Reshaping an antibody Fv against a DUF5519 family protein

The binder covers a long, serine-rich loop, a basic helix and neighbouring strands on its target, a DUF5519 family protein from Pseudomonadota. All structures and binding effects here come from computation rather than experiment.

Target: MASLKHQLLASLATIEGFEAQPSKVAGGTALFFRGKEFAHFHNDQEIDLRLTRKVIKSLGLSHPPRSQLHPTRSASSQWIEVRFNTEAEAMRVAELVKLAIAQL

Starting Fv: VH: QVQLQQSGPRLVRPSQTLSLTCAISGDSITNEEHSWSWIRQSPSRGLEWLGRTEYALEWDNYYAVSVKSRITVNPDTSRNQFTLQLNSVTPEDTALYYCARGDNDGRYSDPFDYWGQGTLVTVSS VL: QSALTQPASVSGSPGQSITISCTGTSSDVGRYIAVSWYQQHPDKAPKVLLYDNNKRASGVSSRFSGSKSGNTASLTISGLQAEDQADYHCSSYLNQDTVVFGGGTKLTVL

Numbering is sequential along each chain. Binder residues carry VH or VL, and unprefixed residues are the target's. Each trial alters the template, the best design so far.

1. Q: VL Y32 rests against Q68 and L69. Where does VL Y32I land relative to the template? A: Below it, by prediction. Isoleucine finds no lasting contact, although VL I33 now meets P71. The shorter side chain probably lacks the ring's reach.

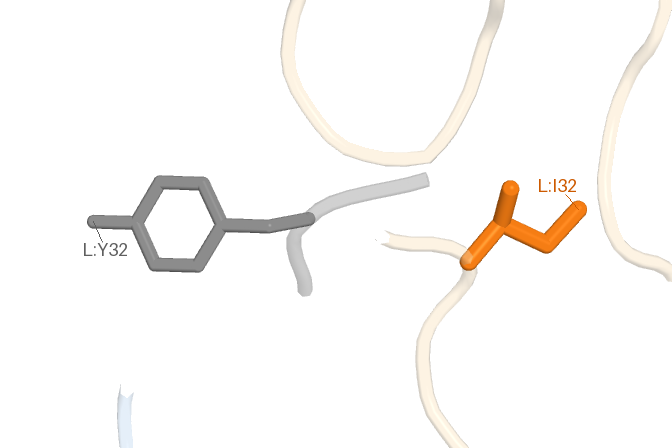
VL Y32I, with the old binder overlaid on the new pose: old side chain gray, new orange, and target residues, when close enough to draw, blue. These views use one predicted model apiece and draw its polar contacts as dashes; a bond that most other predictions lack is treated as absent in the text.

2. Q: VH D60 pairs with K57; VH R107 pairs with E37 and contacts H40, R73 and W79; VH Y108 leans on H70; VL G30 grazes P71. After VH D60A, VH R107Y, VH Y108L and VL G30L, does the Fv bind more or less avidly? A: Far less avidly, the prediction suggests. No reliable pose emerges, so neither new contacts nor individual blame can be assigned.

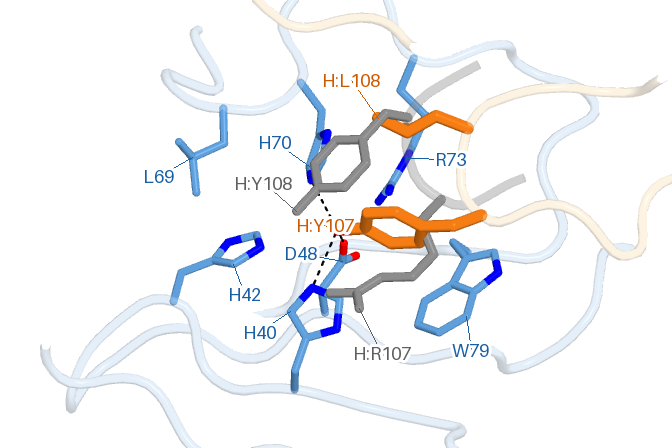
VH R107Y and VH Y108L, with target residues including H40, H70, R73 and W79.

3. Q: VH E32 contacts K54 and Q78, VH E54 bonds with R53 and S76, VH D105 pairs with R50, and VH R107 with E37. If I order VH E32D, VH E54D, VH D105N and VH R107P together, should I expect better or worse binding? A: Better; predicted binding improves, and this becomes the template. The proline lies against W79, its backbone hydrogen-bonding to H70 and R73. VH N105 bonds to R50 and, through its backbone, W79. VH D54 keeps the S76 bond, VH D32 makes only glancing contacts, and VH E58 loses its K57 salt bridge. Proline may steady CDR-H3, but no swap is isolated.

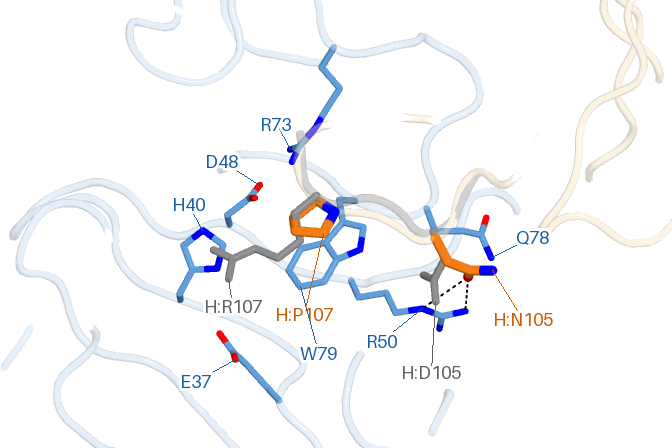
VH R107P and VH D105N, with target residues including E37, R50, R73 and W79.

4. Q: VH A56 sits against R53 and K57, VH P107 against W79, and VL Y32 against Q68, L69 and P71; VH D110 bonds to S74. Where does combining VH A56W, VH P107R, VH D110L and VL Y32M land? A: Far below the template, as modelled. The pose changes: tryptophan meets K36, R50, Q78 and L104, arginine skims E37, and leucine and methionine lack steady partners. Tryptophan may be too bulky beside the helix, though any of these swaps could contribute.

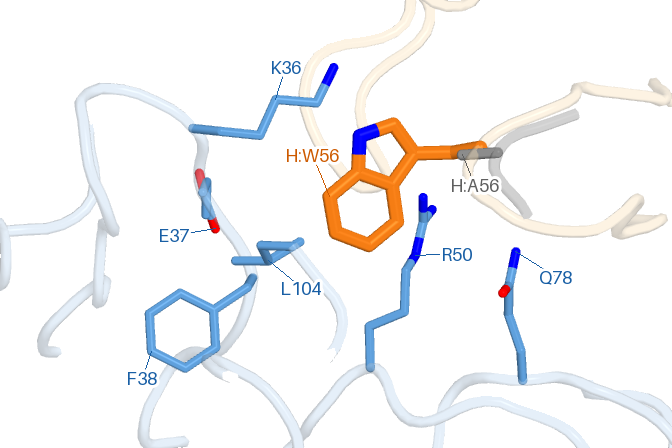
VH A56W, old binder overlaid on the new pose, with target residues including K36, R50, Q78 and L104.

5. Q: VH E33 forms a salt bridge with R50. After VH E33D, is binding more or less avid? A: Apparently neither; computed binding looks unchanged, and the template stays. Aspartate keeps the bridge and adds a hydrogen bond to Q78, suggesting that either acid's length will serve.

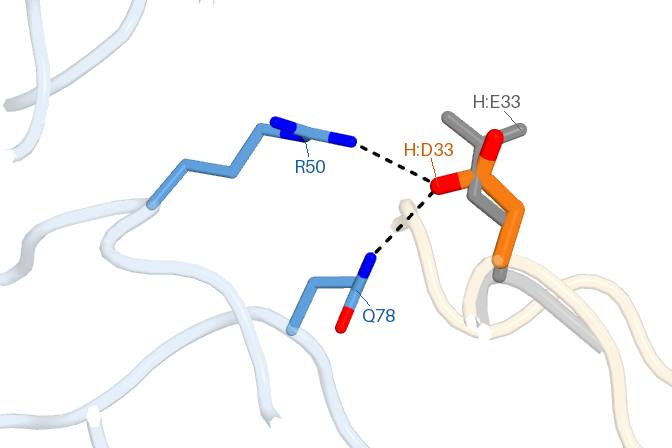
VH E33D with target R50 and Q78.

6. Q: VL R31 brushes Q68. I'm considering ordering VL R31Y; does it bind better or worse? A: Worse; predicted binding drops. Tyrosine holds no steady contact, and VL Y93 stops resting on T72, so the cost may be indirect.

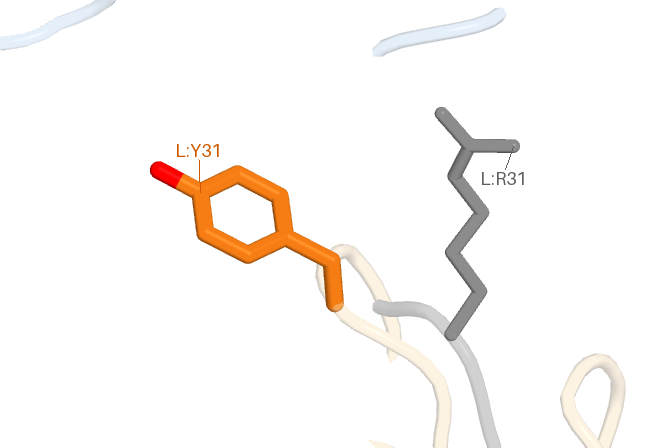
VL R31Y, with the old binder overlaid on the new pose.

7. Q: VH N105 hydrogen-bonds to R50 and, by its backbone, W79. Where does VH N105Y land? A: Far below the template, by prediction. Tyrosine keeps the W79 bond, lies against K36 and R50, and bonds to E37's backbone. However, VH N104 loses its S76 packing and Q78 backbone bond, and VH L57 leaves S58. Accommodating the ring probably displaces these contacts.

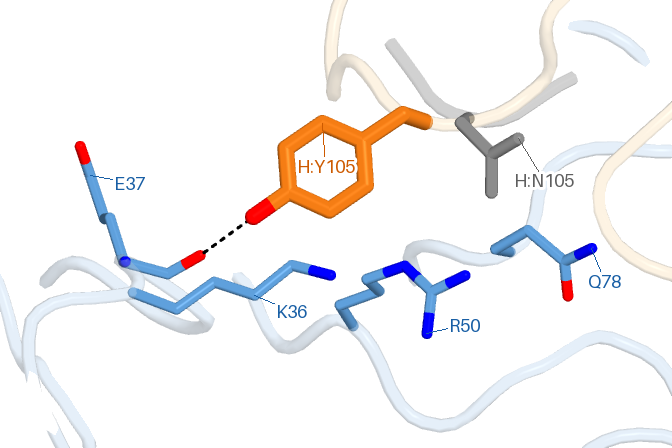
VH N105Y with target K36, E37, R50 and Q78.

8. Q: VH G106 lightly touches S77 and W79. After VH G106S, does the Fv bind more or less avidly? A: More avidly, it seems from the modelling, and this becomes the template. Serine touches the same residues just as lightly. VH D32 gains a bond to K54's backbone, while bonds from VH N104 to S76 and VH D110 to S74 disappear. These contacts do not explain the gain; serine might restrain a flexible loop.

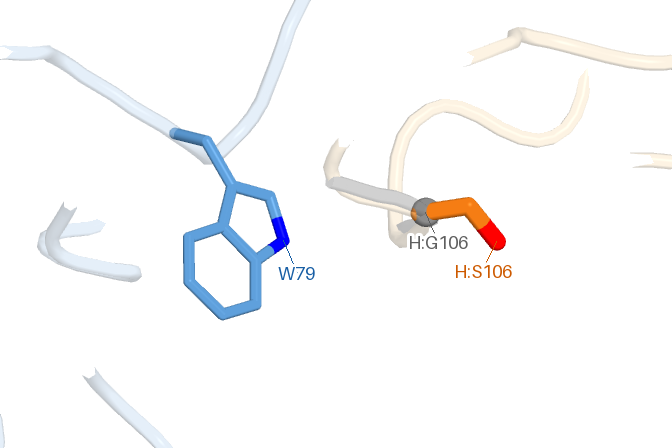
VH G106S with target W79.

9. Q: VH L57 lies along K54, K57 and S58. If I order VH L57I, will it bind better or worse? A: Neither; the prediction is about the same, so the template stays. Isoleucine loses K54, and VH A56 loses its K57 bond, but VH Y62 bonds to K57 and VH N104 to R53. The changes plausibly cancel.

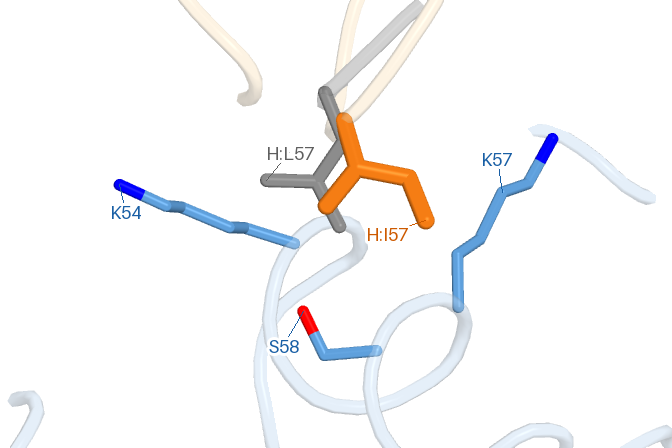
VH L57I with target K54, K57 and S58.

10. Q: VH D32 bonds to K54's backbone, VH E33 pairs with R50, VL Y32 rests on L69, and VL N95 skims T72. Where does combining VH D32S, VH E33D, VL Y32I and VL N95D land? A: Far below the template, as computed. Serine touches K54 without the bond, and isoleucine loses L69. VH D33 bonds with R50 and Q78, while VL D95 still skims T72. VL Y32I hurt alone and probably contributes again.

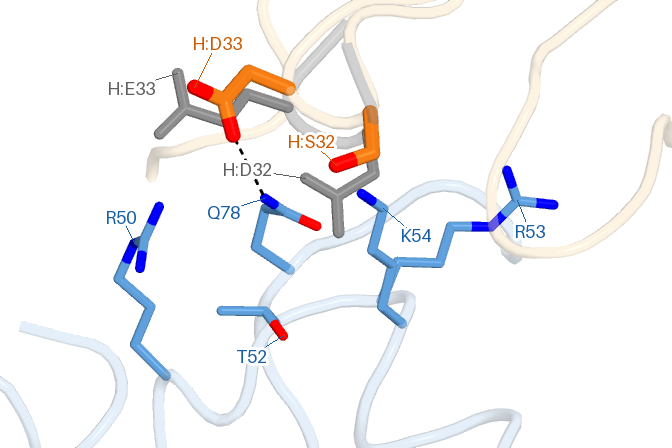
VH D32S and VH E33D with target R50, T52, R53, K54 and Q78.

11. Q: VH R52 bonds to S76, VH N104 contacts S76 and Q78, VL S92 has no steady partner, and VL N95 grazes T72. After VH R52L, VH N104Y, VL S92N and VL N95T, is binding more or less avid? A: Less avid, the model suggests. Leucine loses S76, tyrosine keeps its predecessor's contacts and adds R53, and both VL residues brush T72. VH D32's bond to K54 and VH L57's contact with K57 also vanish. Lost hydrogen bonds may be responsible, but the swaps cannot be separated.

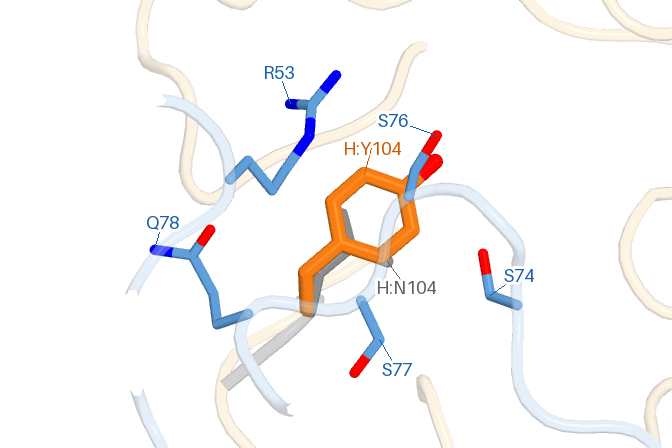
VH N104Y with target R53, S74, S76, S77 and Q78.

12. Q: VH D110 now only skirts S74 and S77. Would ordering VH D110G get me a better or worse binder? A: Worse; expected binding drops. Glycine makes no lasting contact, although VH R52 gains a bond to S74 and VH N104 to S76's backbone. The contacts leave the drop unexplained; glycine may loosen CDR-H3.

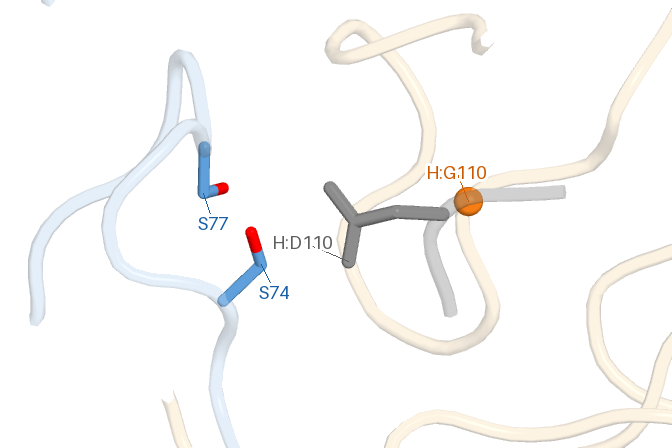
VH D110G with target S74 and S77.

13. Q: VL Y93 rests on and hydrogen-bonds to S74, while its backbone bonds to T72. Where does VL Y93K land? A: Below the template, by prediction. Lysine lies along T72, R73 and S74 but makes neither bond. Their loss probably outweighs a new bond from VH R52 to S74.

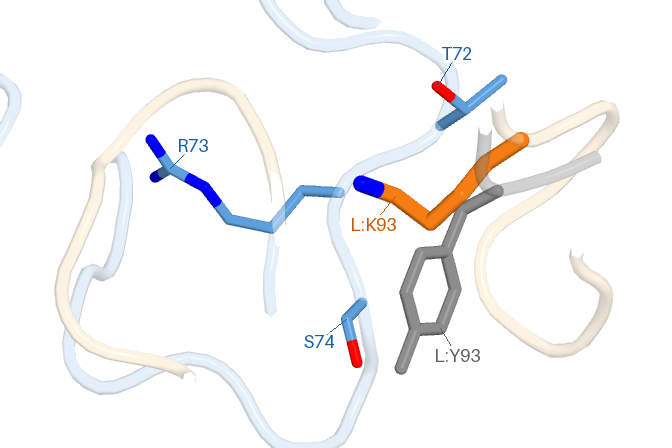
VL Y93K with target T72, R73 and S74.

14. Q: VH G102 has no lasting target contact. After VH G102E, does the Fv bind more or less avidly? A: More avidly, as modelled, and this becomes the template. Glutamate just reaches S74, and R53 gains a hydrogen bond from VH N104 while losing a salt bridge to VH D54. So light a touch hardly explains the gain; the side chain may support the shape of CDR-H3.

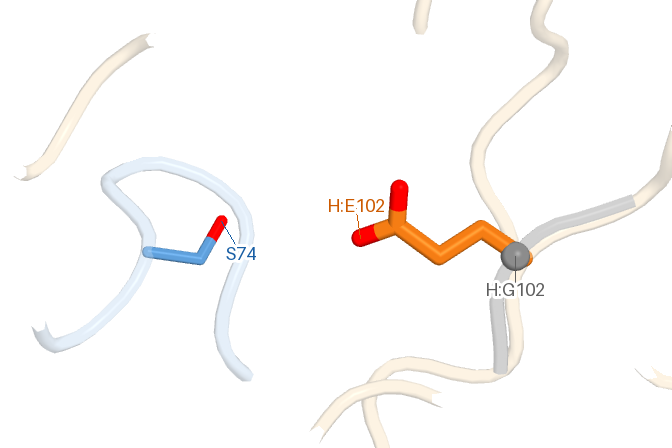
VH G102E with target S74.

15. Q: VL Q96 bonds to A75, backbone to backbone. I'm weighing an order for VL Q96K; is it better or worse? A: Neither; predicted binding is about the same, and the template stays. The bond survives, presumably because it needs no particular side chain.

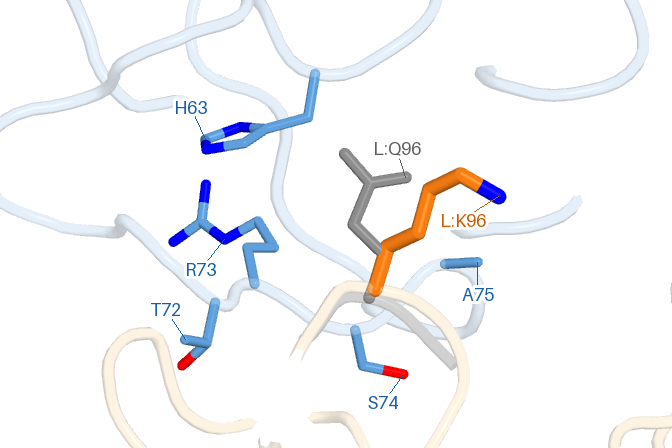
VL Q96K with target H63, T72, R73, S74 and A75.

16. Q: VL S92 grazes T72. Where does VL S92N land? A: On par in the prediction, so the template stands. Asparagine also only grazes T72, apparently adding little.

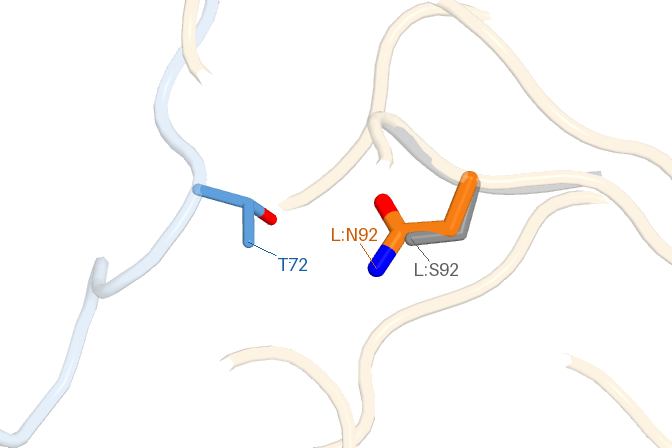
VL S92N with target T72.

The best design comes from trial 14 and is predicted to bind far better than the start. Its swaps all lie in VH: E32D, E54D, G102E, D105N, G106S and R107P.

Final Fv: VH: QVQLQQSGPRLVRPSQTLSLTCAISGDSITNDEHSWSWIRQSPSRGLEWLGRTDYALEWDNYYAVSVKSRITVNPDTSRNQFTLQLNSVTPEDTALYYCAREDNNSPYSDPFDYWGQGTLVTVSS VL: QSALTQPASVSGSPGQSITISCTGTSSDVGRYIAVSWYQQHPDKAPKVLLYDNNKRASGVSSRFSGSKSGNTASLTISGLQAEDQADYHCSSYLNQDTVVFGGGTKLTVL

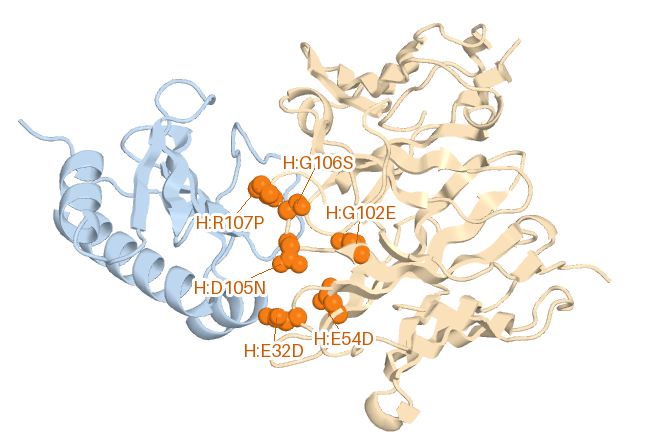
The final complex, target pale blue and binder pale orange, with side chains that differ from the start as orange spheres.

Against this target, the predictions favor a CDR-H3 that hydrogen-bonds through its backbone: VH N104 to Q78, VH N105 to W79, and VH P107 to H70 and R73. VH 105 suits a compact polar side chain facing R50. VH S106 and VH E102 each improve on glycine, whereas VH N105 and VH P107 earned their place only within a group.

Along the target's long loop, the predictions favor tyrosines at VL 32, against L69 and P71, and VL 93, against T72 and S74. R50 accepts either acid at VH 33. In the best design, the basic helix meets acidic VH D32 and VH D60, small VH A56 and aliphatic VH L57, where isoleucine also serves, while VH R52 and VH D54 hold S76.

The predictions argue against tyrosine at VH 105 or VL 31, glycine at VH 110, isoleucine at VL 32 and lysine at VL 93.